User: The target is a phage protein: MTSAIKISEKDKVFQIATEAGWVERTGMQVTIDEIGFAIYPERTLTQVFLHVNEISSGASLLNYPINLIDFLDVTTRNTAIEFYKDKVIPLIQKKIEANGLDKFRKEVEKAKSYMLEKYGERPKIKDFEEELK
The starting nanobody, numbered sequentially: QVQLQESGGGSVQPGGSLTLSCAASGYTSSIGVSGWFRQAPGKENEGVAAINNYFGLETYADSVKGRFTISRDNAKDTVYLRMNSLKPEDTAIYYCASKGPTSRRGSSLDYWGQGTQVTVSS

Backbone model:
Amino acid sequence: MTSAIKISEKDKVFQIATEAGWVERTGMQVTIDEIGFAIYPERTLTQVFLHVNEISSGASLLNYPINLIDFLDVTTRNTAIEFYKDKVIPLIQKKIEANGLDKFRKEVEKAKSYMLEKYGERPKIKDFEEELK
Amino acid sequence: QVQLQESGGGSVQPGGSLTLSCAASGYTSSIGVSGWFRQAPGKENEGVAAINNYFGLETYADSVKGRFTISRDNAKDTVYLRMNSLKPEDTAIYYCASKGPTSRRGSSLDYWGQGTQVTVSS
Repeated sequence: MTSAIKISEKDKVFQIATEAGWVERTGMQVTIDEIGFAIYPERTLTQVFLHVNEISSGASLLNYPINLIDFLDVTTRNTAIEFYKDKVIPLIQKKIEANGLDKFRKEVEKAKSYMLEKYGERPKIKDFEEELK
Repeated sequence: QVQLQESGGGSVQPGGSLTLSCAASGYTSSIGVSGWFRQAPGKENEGVAAINNYFGLETYADSVKGRFTISRDNAKDTVYLRMNSLKPEDTAIYYCASKGPTSRRGSSLDYWGQGTQVTVSS
């Protein structure tokens, strides 16, 4: 059975759960089996990662280290979509499939409850350009 | 239609520093990523550092992390490679290269400079 994959038309601002509370990050929304994921880049001192967070909880799912060749290969949103479909989305699907969709959704609900208790309500997702108004 | 010109190469002792420059001219708005590559005699070309306009970030090869810094001056259309704590293993011809936003994934970089020699020896 093929998972339904939907990719947002625009970059979006997400609220990601951290020890300091909710922080904003900008990236791409990918919806798989009606579950939203944020994919966004972040650099440590010398290494770039693509982080994947589940949107409703804000919880981290996985971190994809980008090597130099892959880093040079992504020049636009369209090539980023191609790269994510090739290298990142299969890893998200593997995480969902490891325990099955029903159990994965239960884990999301647990994470939502935890984050709500710790940090309060997660802010709504909005299109990047809407913040400029 | 982009031309790239490297400068700043030369000879230094181990532990020394050099800064390379890559000046871009022509239709520079077509540059999506820029990078530095190097080739030592008898070795394959290897990536050293890159700046990515889409991600808004930079990254480095493991062999140069903590020693090299890539940066850009958009007003001058120039990319720099600041090289500190140089080692004999850094000896190579250094090339700057760039790739436009319409280039396909997996393709070669679109524009290359002529190269500048860096030699690190005692």

All structures and binding changes here come from a prediction model, not from measurement.

What happens with V to L at position 33, A to M at 50 and F to M at 55?

Model: This variant is expected to bind far more weakly. In the parent, V33 touches the target's L72 and T75, A50 meets F71 and L72, and F55 lies against P41, L50, I66, F71 and V74. The variant has no reliable placement, so the cause is unclear.

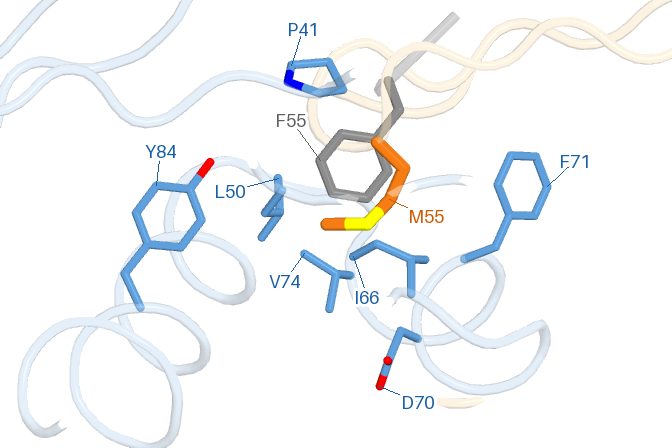
F to M at position 55 near target P41, I66 and F71, with the old side chain gray, the new orange and the target blue. Throughout, dashed lines are the polar contacts of just the one model drawn; some don't hold up in repeat predictions, and the text doesn't count them.

User: And V to I at position 33 alone?

Model: Much weaker binding is predicted. I33 still touches target L72 and T75, but binder A50 loses L72, and binder K99 loses its salt bridge to D73. The extra methyl group may displace its neighbors.

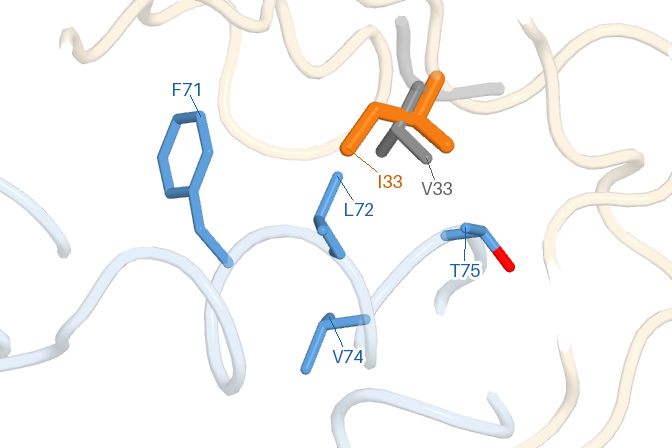
V to I at position 33, beside target L72 and T75.

User: What about P to N at position 101?

Model: Predicted binding is about the same, so the parent stays. This CDR3 residue trades a backbone hydrogen bond to target T75 for contact with T76, suggesting proline is dispensable.

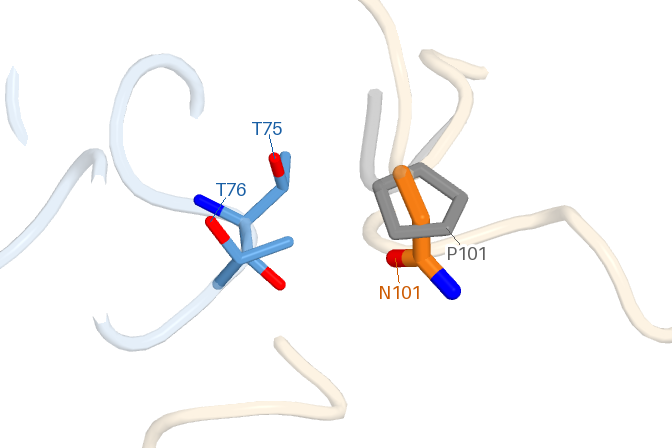
P to N at position 101, with target T75 and T76.

User: A to W at position 50, K to L at 99 and R to I at 105?

Model: Expect a far weaker binder, with no dependable docking. Tryptophan may crowd target F71 and L72, while the other mutations remove the charges pairing K99 with target D73, and R105 with D73 and D86.

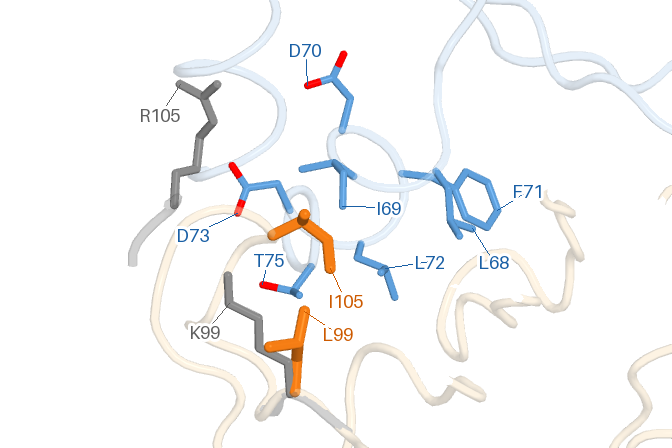
R to I at position 105 and K to L at 99, laid onto the parent's pose near target L72 and D73.

User: F to W at position 55 with P to K at 101?

Model: This is expected to be a stronger binder and becomes the parent. In CDR2, W55 keeps phenylalanine's contacts, reaches target F83 and hydrogen bonds to Y84, plausibly through its ring NH. K101 swaps the bond to target T75 for contact with T76. The new contacts point toward W55, though neither mutation is tested alone.

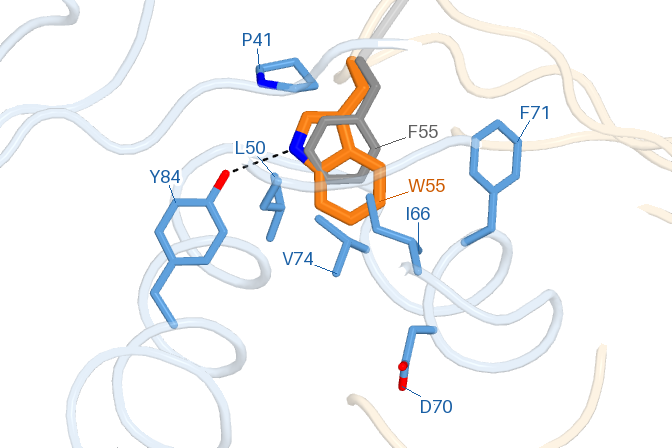
F to W at position 55, among target I66, F71 and Y84.

User: S to D at position 29 with V to I at 33?

Model: The prediction is weaker binding. Position 29 makes no lasting contact either way, and I33 keeps target L72 and T75. Binder K99 and K101 even gain hydrogen bonds, though K101 leaves target T76, so the contacts do not explain the decline.

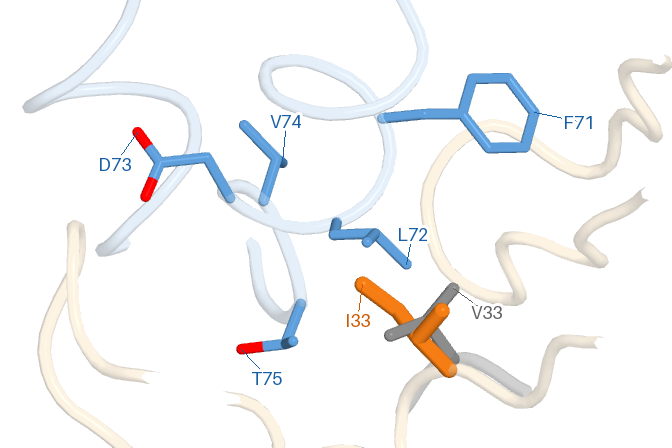
V to I at position 33, near target L72, D73 and T75.

User: L to G at position 57, G to L at 100 and R to E at 105?

Model: A weaker binder is expected. G57 gives up leucine's close fit against target P41 and F71, while position 100 still only grazes T75. E105 loses both salt bridges and puts negative charge near target D86, probably causing repulsion.

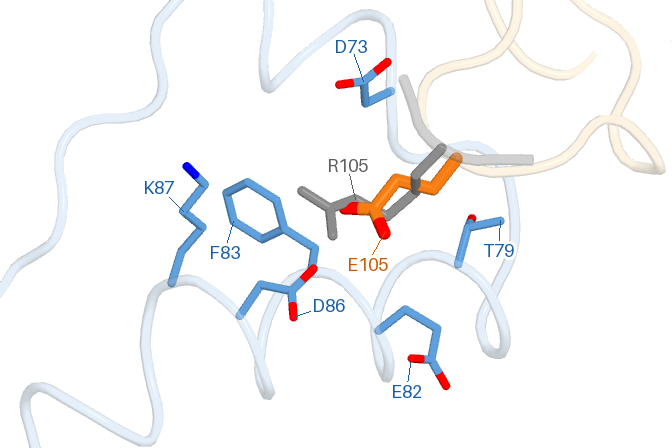
R to E at position 105, with target D73, E82 and D86.

User: I to V at position 51, Y to S at 54 and G to R at 106?

Model: Predicted binding falls sharply, and the placement is uncertain. In the parent, I51 just brushes target F71, Y54 covers V74 through R77 and A80, and G106's backbone bonds to D73. Losing the ring or crowding that backbone could each matter.

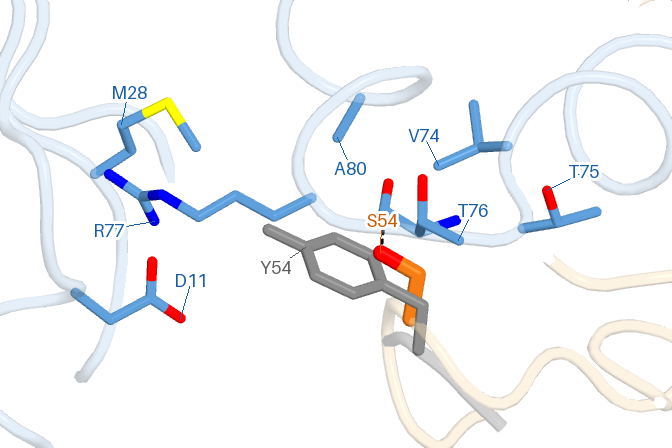
Y to S at position 54, with target V74, R77 and A80.

User: Y to T at position 54 alone?

Model: It is expected to bind more weakly. T54 touches target V74 and T76 and bonds to the backbone of T75 and T76, but cannot reach R77 or A80. Broad aromatic coverage seems worth more than those bonds.

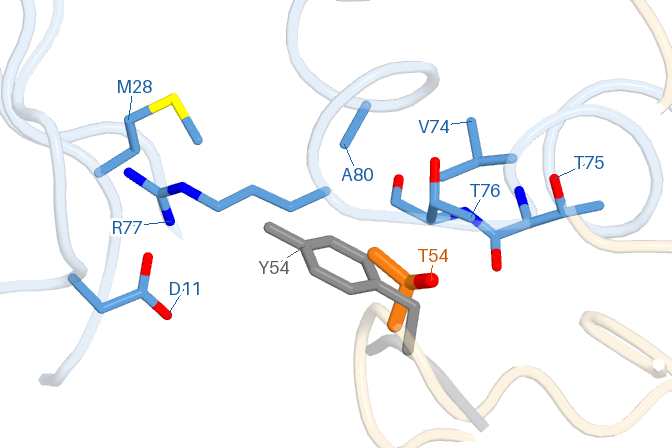
Y to T at position 54, with target T75, T76 and R77.

User: Y to Q at position 54, W to S at 55 and L to W at 109?

Model: The model predicts a much weaker binder and finds no trustworthy arrangement. Both CDR2 rings disappear, probably leaving the target's hydrophobic surface around V74 poorly covered. Bulk is also added where L109 only skimmed target L72.

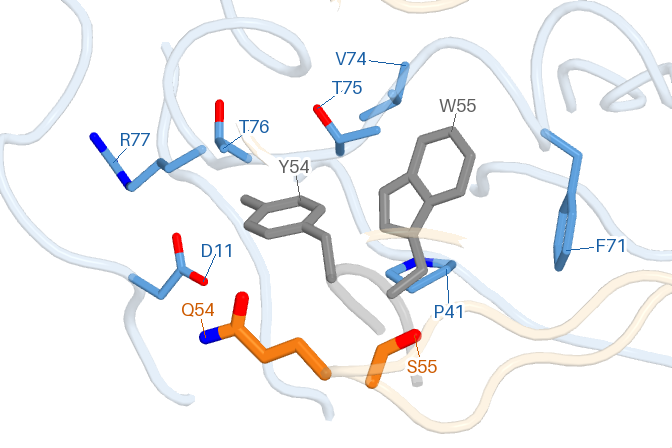
W to S at position 55 and Y to Q at 54, laid onto the parent's pose near target F71 and V74.

User: G to A at position 32?

Model: Stronger binding is expected, making this the parent. Glycine hardly reaches target T75, whereas alanine rests against it, perhaps filling a gap in CDR1's fit. Binder L57 also gains target E42, while W55 loses F83.

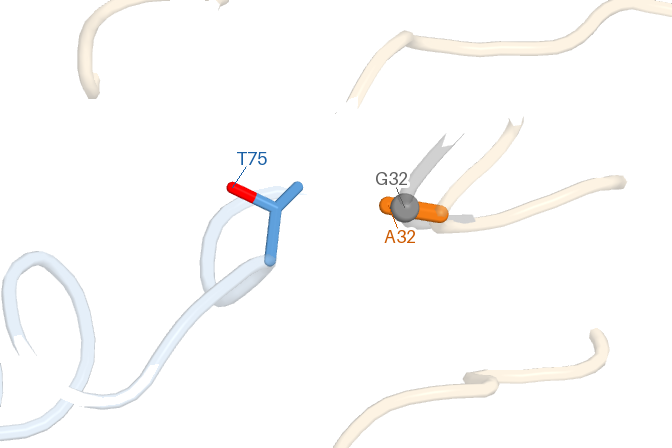
G to A at position 32, beside target T75.

User: V to I at position 33 on this parent?

Model: It should be a weaker binder, the model predicts. I33 keeps valine's contacts, but binder A50 again loses target L72, and K99 exchanges its D73 salt bridge for a bond to L72's backbone.

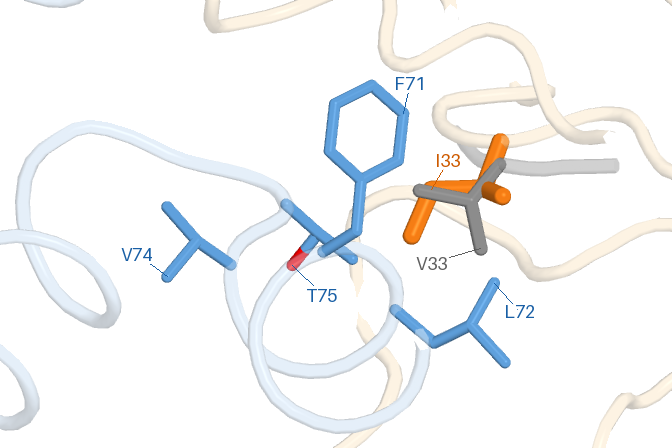
V to I at position 33, with target F71, L72 and T75.

User: S to D at position 34, L to T at 57 and R to A at 105?

Model: Binding is expected to be far weaker. D34 loses serine's faint contact with target L72, T57 keeps V48 and F71 but loses P41 and E42, and A105 forfeits both salt bridges. These losses probably add up.

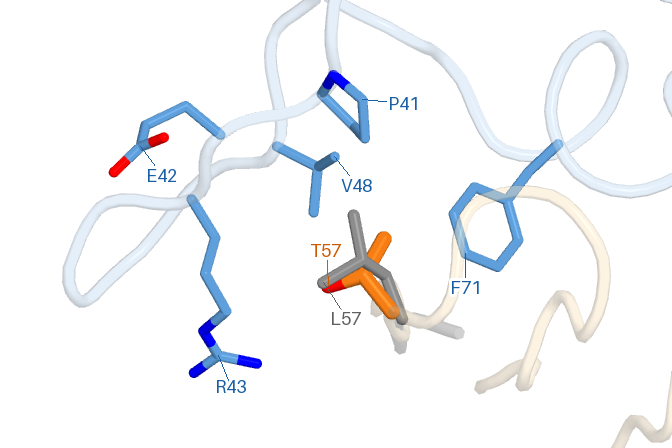
L to T at position 57, with target P41, E42 and V48.

User: V to I at position 33, G to R at 56 and S to D at 103?

Model: Together they give a predicted stronger binder, the new parent. I33 retains target L72 and T75, and R56 lightly brushes T26 and R43. Where serine only grazed the target, D103 hydrogen bonds to T76 and N78. Since I33 alone lowers predicted binding in earlier parents, those bonds are a plausible but unisolated source of the gain.

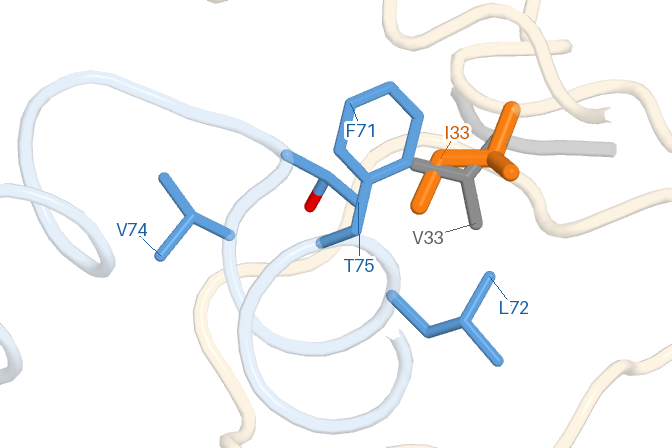
V to I at position 33, among target L72, V74 and T75.

User: K to L at position 99 with D to Y at 103?

Model: Expect considerably weaker binding. L99 loses lysine's bond to the target's L72 backbone and its T75 contact, and Y103 loses the bonds to T76 and N78. This suggests CDR3 needs polar groups here.

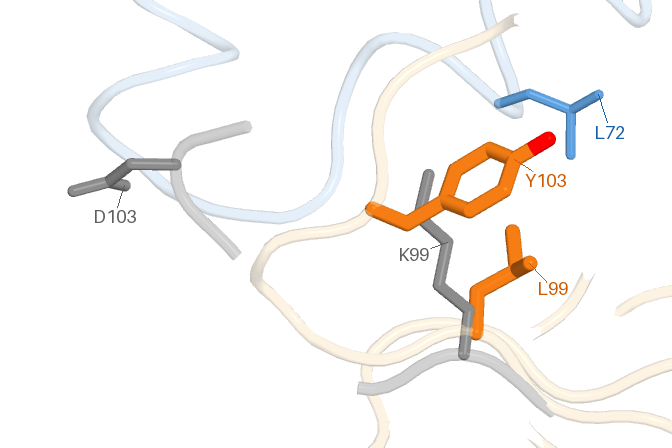
D to Y at position 103 and K to L at 99 near target L72, with the parent laid onto the new pose.

User: I to W at position 33 with R to K at 105?

Model: A far weaker binder is predicted. W33 keeps target L72 and trades T75 for F71. K105 keeps the D86 salt bridge but loses D73, T79, E82 and F83, and binder G106 loses its bond to D73. Positive charge alone may not replace arginine's forked tip, though W33 could also be responsible.

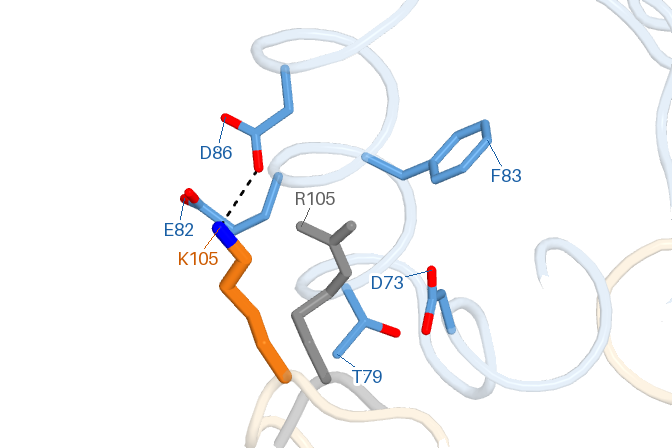
R to K at position 105, with target D73, F83 and D86.

User: Which design is best overall, and what does this target want?

Model: The best carries A32, I33, W55, R56, K101 and D103, and is expected to bind far more strongly than the start: QVQLQESGGGSVQPGGSLTLSCAASGYTSSIAISGWFRQAPGKENEGVAAINNYWRLETYADSVKGRFTISRDNAKDTVYLRMNSLKPEDTAIYYCASKGKTDRRGSSLDYWGQGTQVTVSS

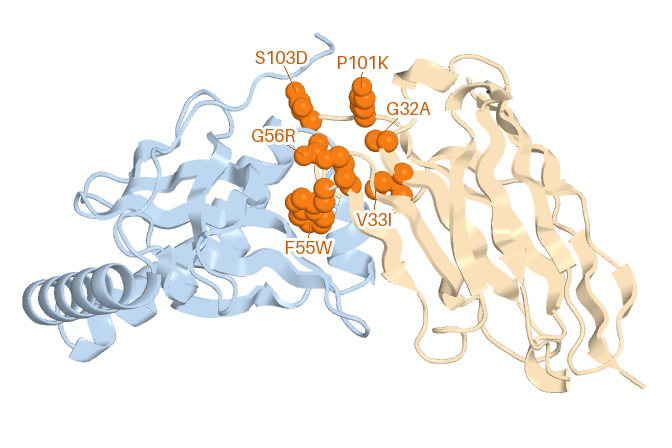
The final complex, with the target pale blue, the binder pale orange and the changed side chains as orange spheres.

The predictions favor large aromatics in CDR2: Y54 across target V74 to R77, and W55 against P41, I66 and V74, bonding to Y84. Nearby, leucine at 57 suits target P41 and F71, and alanine at 32 fits against T75. In CDR3 they favor polar partners: K99 for the target's L72 backbone, D103 for T76 and N78, and R105 bridging D73 and D86.

They disfavor threonine at 54 and, judging from combined mutations, shrinking 55 or 57, replacing R105, putting hydrophobic residues at 99 or 103, and adding bulk at 33 or 50. Even isoleucine at 33 is favored only alongside R56 and D103.